Designing a minibinder against a DinB family protein

A tryptophan sits beside a proline on a loop of our target, a DinB family protein from Bacteroidota, offering a broad aromatic face to a partner. Nearby helices and loops complete the site, and the partner here is a helical minibinder of 86 residues.

Target sequence: MNLKKMITDYSAYNLSANRQLVNWLSNQPEAELQKEVPSSFKGVLPTLNHIWAIEEMWCAHLFKNQDAVNRYGVQDLNSQEVFEGVLHRSAVIVEKVNQLSDEALIQNSYIKTPWFEANISVAEYLQHLFNHGTYHRGQIISMAHQLGFTEIPSTDFLFFSLTIANQ

Starting binder: GMTVEEKLEEIRELNEEIQDADIEEAAELIKEAFKLLFEVQKELQSNPGADPEDYEEFDILKDQAEYAAGRVSMELLEREREEEEQ

Structure prediction before any mutation:
Amino acid sequence: MNLKKMITDYSAYNLSANRQLVNWLSNQPEAELQKEVPSSFKGVLPTLNHIWAIEEMWCAHLFKNQDAVNRYGVQDLNSQEVFEGVLHRSAVIVEKVNQLSDEALIQNSYIKTPWFEANISVAEYLQHLFNHGTYHRGQIISMAHQLGFTEIPSTDFLFFSLTIANQ
Amino acid sequence: GMTVEEKLEEIRELNEEIQDADIEEAAELIKEAFKLLFEVQKELQSNPGADPEDYEEFDILKDQAEYAAGRVSMELLEREREEEEQ
């Protein structure tokens, strides 16, 4: 396994995990998707919007995407818009990662924001992005259990890795 | 110095203030919020008797601060790109 393969697989995992989650959520009653649940963002749909927002932000910083969408501060979330948006952005990130050379992946990128200043590799920023998605998907799964949802998907990275190793 | 609980309350107030601040003020408030978040994290991790409610509040406030920081970062990037296009 080389670095390019590892990061490419991680981006594919991120899209797969988001797709499994969205496919499952899209079959749930809208009232449950909109329900307030004690958590950082107070519900399933706001948390999924946060995953999307962070993917938009990192895509804009790392790839200079001109089609980036600003999801911060959006009120009265529309579930179909959030579902389509996060899957679209995750798929674009897979495409962008696939286009990166090995040299581009190890190249440091200087990024300064109000909450951090870093000069680390593109690969390390991507690792953070995909790890962030995993963290918040965990929050959604926890909320799903609280809401009594059934057939909750597993987004286990190892199972994903074993699935693609058999293809 | 401030207790963990006092720092958490200040972070909560900062997160609320950031929502209404203009972009330059919000950026400064975010820096202050993250300074306090790092201090709280260290205090909680070094205290085996830490109140579980403080851990829960810390997690919530950190996630909210990261969201606010992402907002400001995205807005600053959008402003920079508009200036480059002129």

Every structure and outcome here is a computed prediction, untested by experiment.

At the start, the binder's second helix rests against target P114 and W115, while its third helix makes the remaining contacts. Each variant is built from the running best and compared with it, beginning with this design.

1. Problem: What happens with K31Q in the binder's second helix and S73P in its third? Solution: The pair is predicted to be strongly deleterious. Binder S73 had touched target M57 and hydrogen-bonded to H61, while binder K31 only grazed target P114. The variant cannot be placed reliably on the target. Proline plausibly disrupts the main binding helix, though its effect is not separated from that of K31Q.

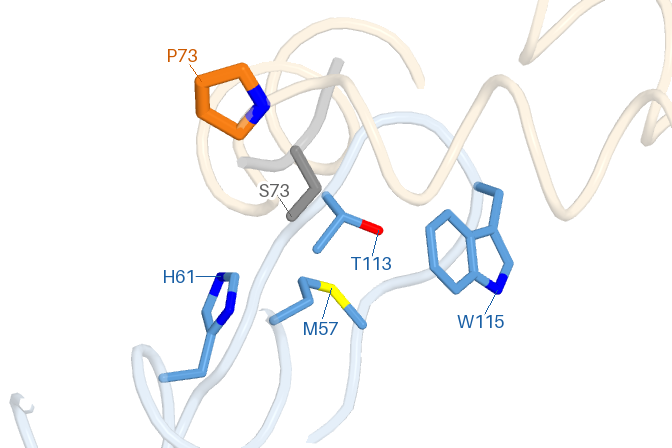
S73P laid onto the earlier pose, with the old side chain gray, the new one orange, and target M57, H61, T113 and W115 blue. Here and below, any dashes link polar atoms that lie close in one sampled model; the text counts only contacts that most of the models share.

2. Problem: How does A27I, in the second helix, affect the binder? Solution: It is predicted to be neutral and is not kept. Alanine and isoleucine both rest against target P114, so the extra bulk seems to find nothing new to hold. Elsewhere, binder S73 loses its hydrogen bond to target H61.

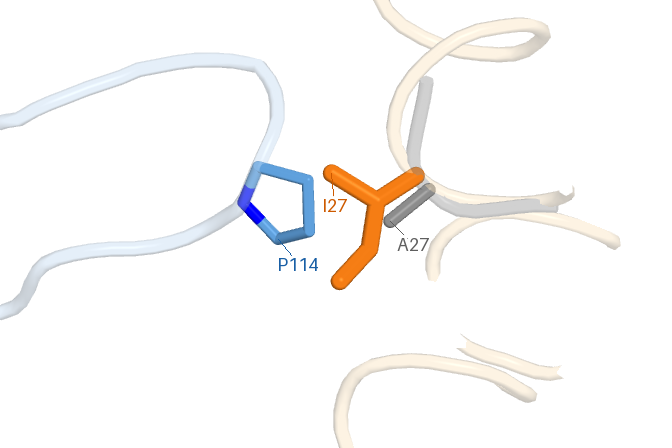
Binder A27I beside target P114.

3. Problem: What about two aromatic replacements, I30Y in the second helix and I60F in the third? Solution: Together they are predicted to diminish binding. Binder Y30 keeps the isoleucine's contact with target W115 but gives up P114, and position 60 still meets target S40. Binder F34 also leaves target W115, and binder Y67 leaves target H50. The rings may unsettle their neighbours.

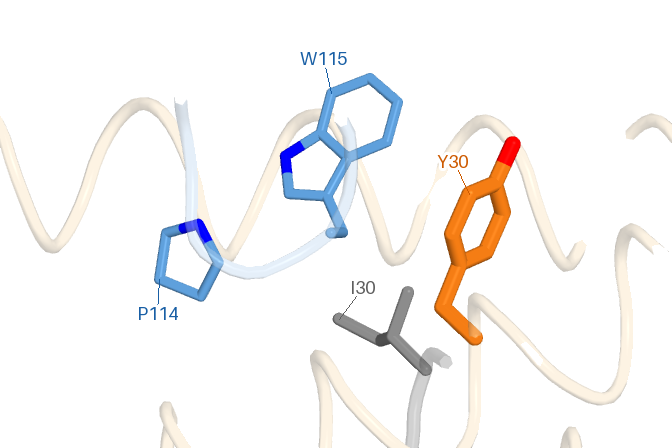
Binder I30Y with target P114 and W115.

4. Problem: What does D63A do in the binder's third helix? Solution: It brings a predicted loss. The aspartate had hydrogen-bonded to target S40, Y135 and Q139 and lain against F41, whereas alanine merely brushes S40. A carboxylate suits this cluster of hydrogen-bond donors, and a methyl group cannot accept their bonds, which probably accounts for the cost.

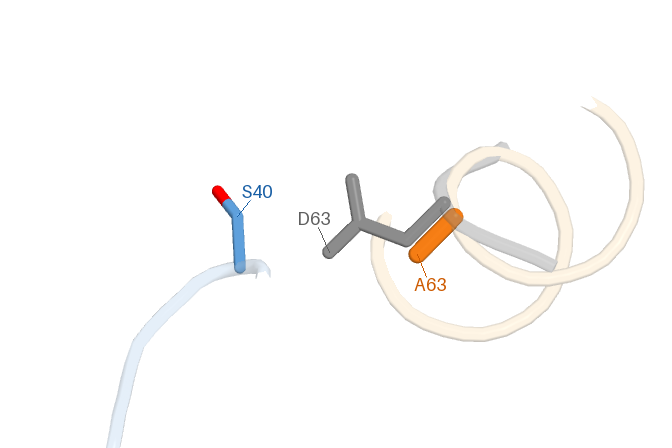
D63A near target S40, with the old binder laid onto the new pose.

5. Problem: How do D63V and L76M, both in the third helix, fare together? Solution: They are predicted to be harmful. Valine touches target S40 and F41 but makes none of the aspartate's hydrogen bonds. Binder M76 meets target P114 as the leucine did, so the missing polar contacts are the likelier cause.

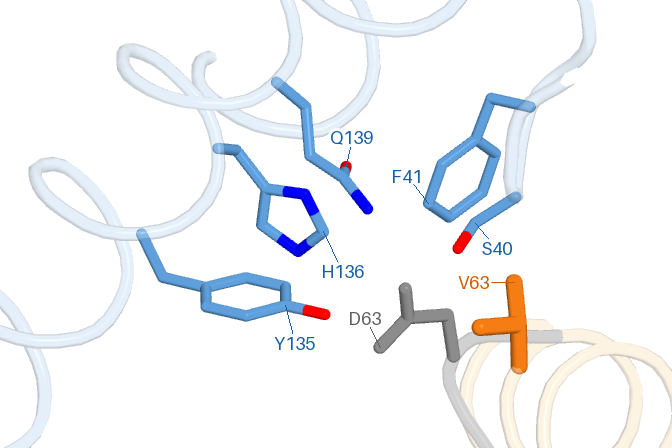
Binder D63V among target S40, F41, Y135, H136 and Q139.

6. Problem: What follows from Q64L and E78S in the same helix? Solution: The pair is predicted to be harmless, though no improvement, and is set aside. Binder position 64 trades a hydrogen bond to the backbone of target S40 for nonpolar contact with F41. Position 78 loses its hydrogen bond to target N70. The changes may offset each other, or both may matter little.

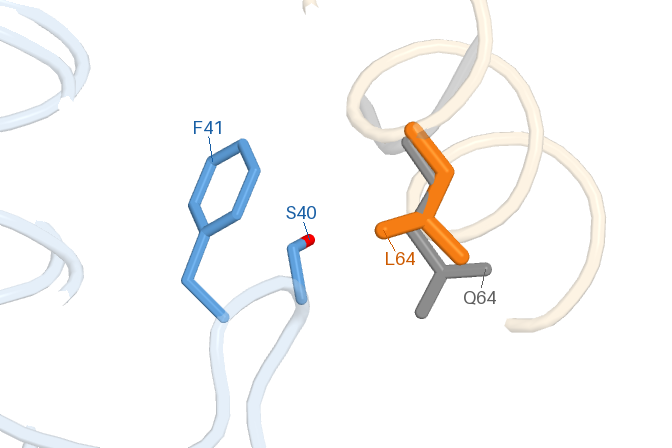
Binder Q64L with target S40 and F41.

7. Problem: What is the effect of E66Q with R81P, again in the third helix? Solution: This variant is predicted to be deleterious. Binder position 66 only skims target W115 with either side chain. Binder R81, however, had hydrogen-bonded to the backbone of target A60 and N65, and proline makes no lasting contact. That loss, perhaps with a disturbed helix end, could explain the outcome.

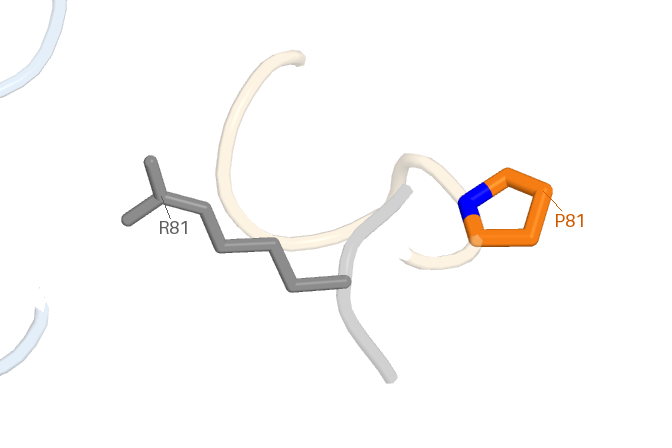
R81P, with the old binder laid onto the new pose and no target residue drawn.

8. Problem: How does the binder respond to I30L in the second helix and R81W in the third? Solution: The result is a predicted gain, and both replacements enter the running best. Binder W81 exchanges the arginine's hydrogen bonds for contact with target A60, N65 and Q66. Binder L30 keeps target W115 but leaves P114, which binder K31 now engages, and binder V72 gains contact with target W115. The broad new ring may cover its patch well, but neither replacement can claim the credit alone.

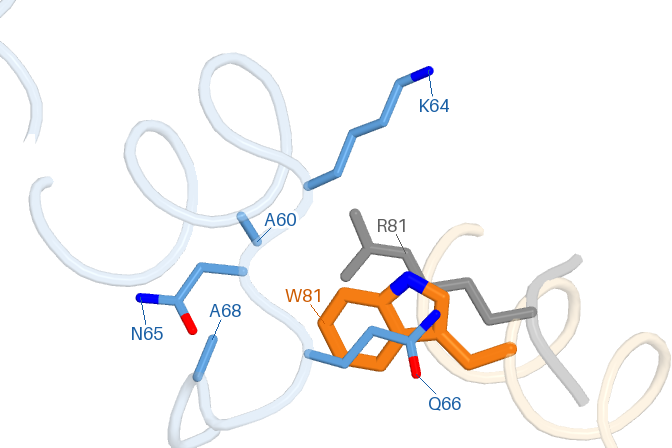
Binder R81W with target A60, K64, N65, Q66 and A68.

9. Problem: What do L30V in the second helix and L77I in the third change? Solution: They are predicted to be neutral, so both leucines stay. Binder V30 still meets target W115, and binder I77 still lies against target A60 and H61. These positions appear to tolerate modest changes in aliphatic shape.

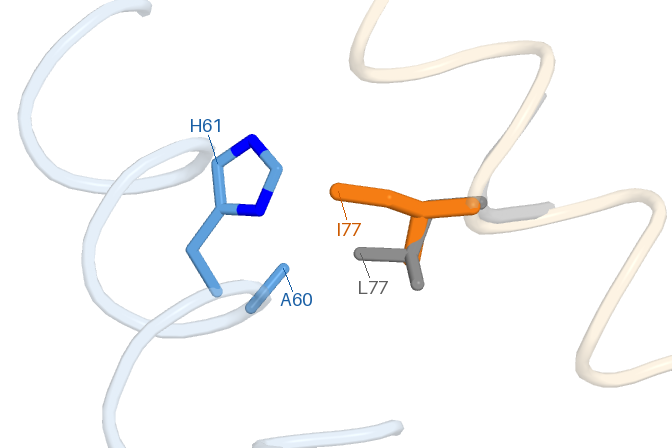
Binder L77I beside target A60 and H61.

10. Problem: What comes of A69M in the third helix? Solution: It is predicted to diminish binding. The alanine sat against target W115, and methionine reaches both W115 and F116. The contacts alone do not explain the loss, although a long side chain might be awkward to fit so close to this loop.

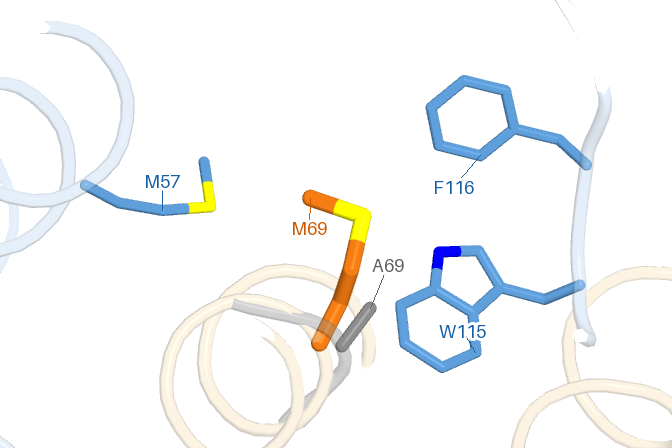
Binder A69M with target M57, W115 and F116.

11. Problem: How do D63F and S73H work out in the third helix? Solution: The combination is predicted to be harmful. Phenylalanine keeps the aspartate's target neighbours S40, F41, Y135 and H136, but none of its hydrogen bonds. Histidine retains the serine's contact with target M57, adds I111 and hydrogen-bonds to H61. Those additions may fail to repay the loss at position 63, or may carry a cost themselves.

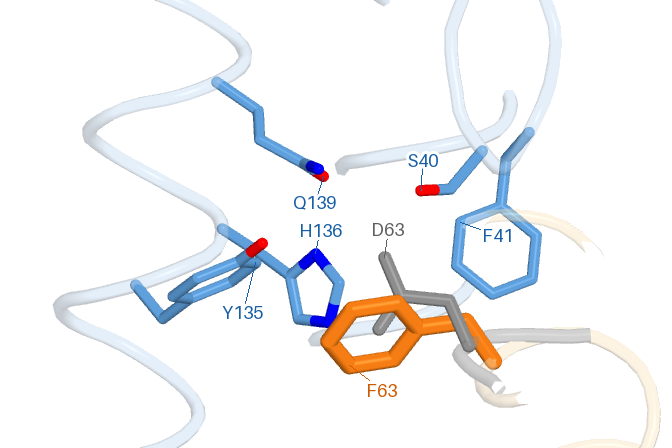
Binder D63F among target S40, F41, Y135, H136 and Q139.

12. Problem: What if two acidic residues of the third helix become leucine, through D63L and E78L? Solution: The outcome is a large predicted loss. Binder L63 only grazes target S40 and F41, with the hydrogen bonds to S40, Y135 and Q139 gone. Binder L78 gives up the bond to target N70 and scarcely reaches A68. Removing polar anchors at two separate points may loosen the whole helix.

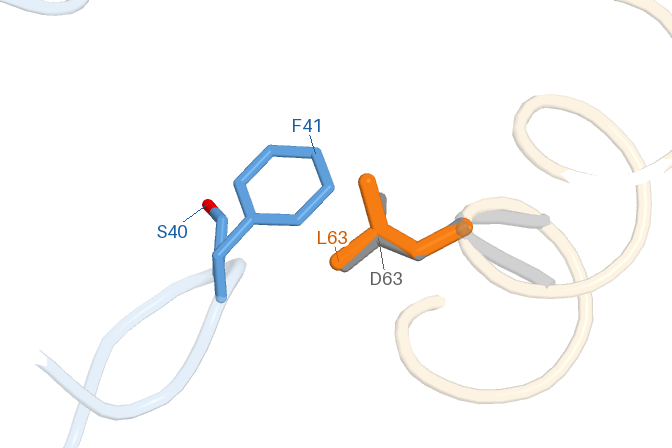
D63L near target S40 and F41, with the old binder laid onto the new pose.

13. Problem: What does G70A, midway along the third helix, do? Solution: It is predicted to boost binding greatly and joins the running best. Glycine made only glancing contact with target M57 and Y72, while the new methyl group nestles against I54 and M57. It probably fills a small hydrophobic gap, and alanine also favors a helix more than glycine does. Binder Y67 gains a hydrogen bond to target N49 and binder I23 reaches target Y72, although binder D63 loses target Y135.

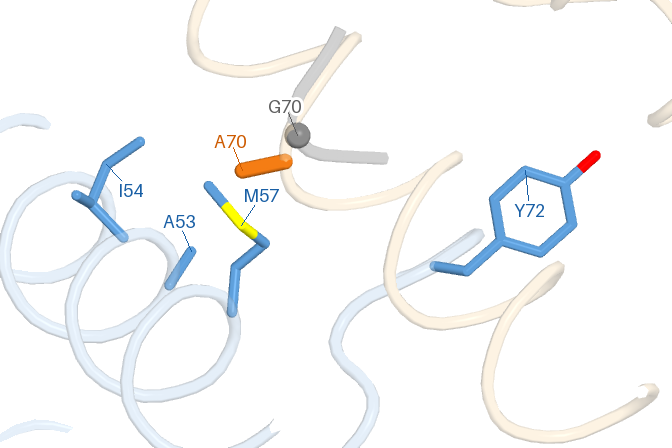
Binder G70A with target A53, I54, M57 and Y72.

14. Problem: How do L30I in the second helix and S73M in the third perform? Solution: They are predicted to be deleterious. Binder position 30 touches target W115 either way. Methionine keeps the serine's contact with target W115 and adds M57, but drops the hydrogen bond to H61. Binder R71 also loses its bond to the backbone of target V74, suggesting that the bulkier residue shifts the helix.

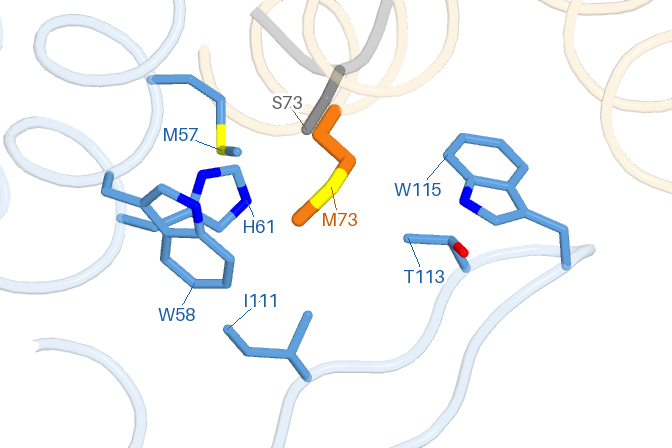
Binder S73M with target M57, W58, H61, I111, T113 and W115.

15. Problem: What happens with D63Q in the third helix? Solution: It is predicted to be very harmful. The aspartate hydrogen-bonded to target S40 and Q139, and glutamine bonds to S40 and Y135 instead. Farther along, binder I23 parts from target Y72, and binder R71 from target V74. Polarity alone seems insufficient here: the aspartate's charge, its shorter reach or both probably matter.

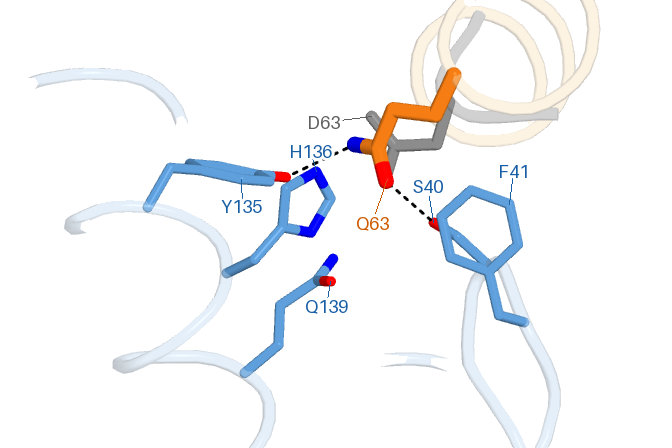
Binder D63Q among target S40, F41, Y135, H136 and Q139.

16. Problem: What results from I18V in the first helix with S73M in the third? Solution: The pair gives a predicted loss. Binder position 18 goes from no regular contact to a faint one with target Y72. Binder M73 spreads across target M57, H61, T113, W115 and F116, with its backbone hydrogen-bonding to H61. Yet binder I23 again loses target Y72, and binder R71 loses target V74, so local bulk may come at the expense of the fit elsewhere.

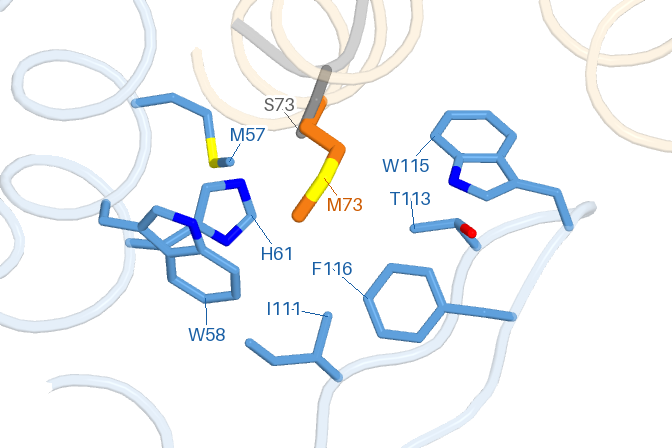
Binder S73M with target M57, H61, T113, W115 and F116 among its neighbours.

The overall best is variant 13, which carries I30L, G70A and R81W. It is predicted to bind far better than the starting design, and its interface is modelled with confidence.

Final binder: GMTVEEKLEEIRELNEEIQDADIEEAAELLKEAFKLLFEVQKELQSNPGADPEDYEEFDILKDQAEYAAARVSMELLEREWEEEEQ

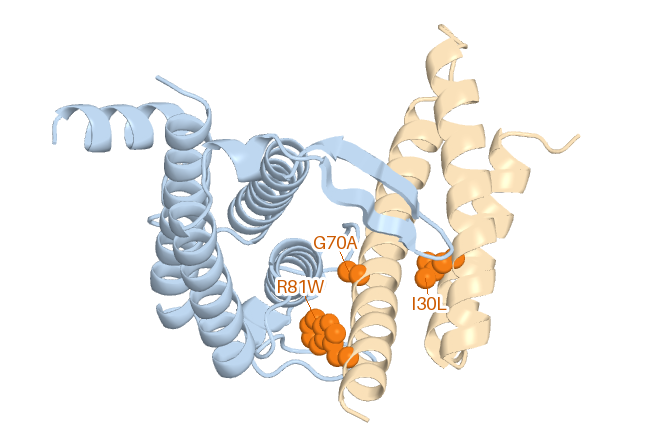
The whole final complex, with the target pale blue, the binder pale orange and the side chains that differ from the start as orange spheres.

So what does this target want? The predictions favor a long helix anchored by aspartate at binder position 63, facing target S40 and Q139. Every variant that replaces it fares worse, including those with alanine or glutamine as the only change. They also favor alanine over glycine at binder position 70, against target I54 and M57, the clearest gain from a single replacement. Between these anchors, binder Y67 lies against target F41, H50 and A53, though it is never varied.

Near target W115, the predictions favor a medium aliphatic residue at binder position 30 and small residues at 69 and 73, namely alanine and serine. Around target A60, an aliphatic residue suits binder position 77, and tryptophan at 81 is favored in the company of L30.

They argue against proline in the binding helix, against methionine at binder position 69, and against aromatic rings at 30 and 60 together. Larger residues at 73 also look unfavorable, although these, like the prolines, appear only in paired replacements. In these models, touching more of the target is no guarantee of a better fit.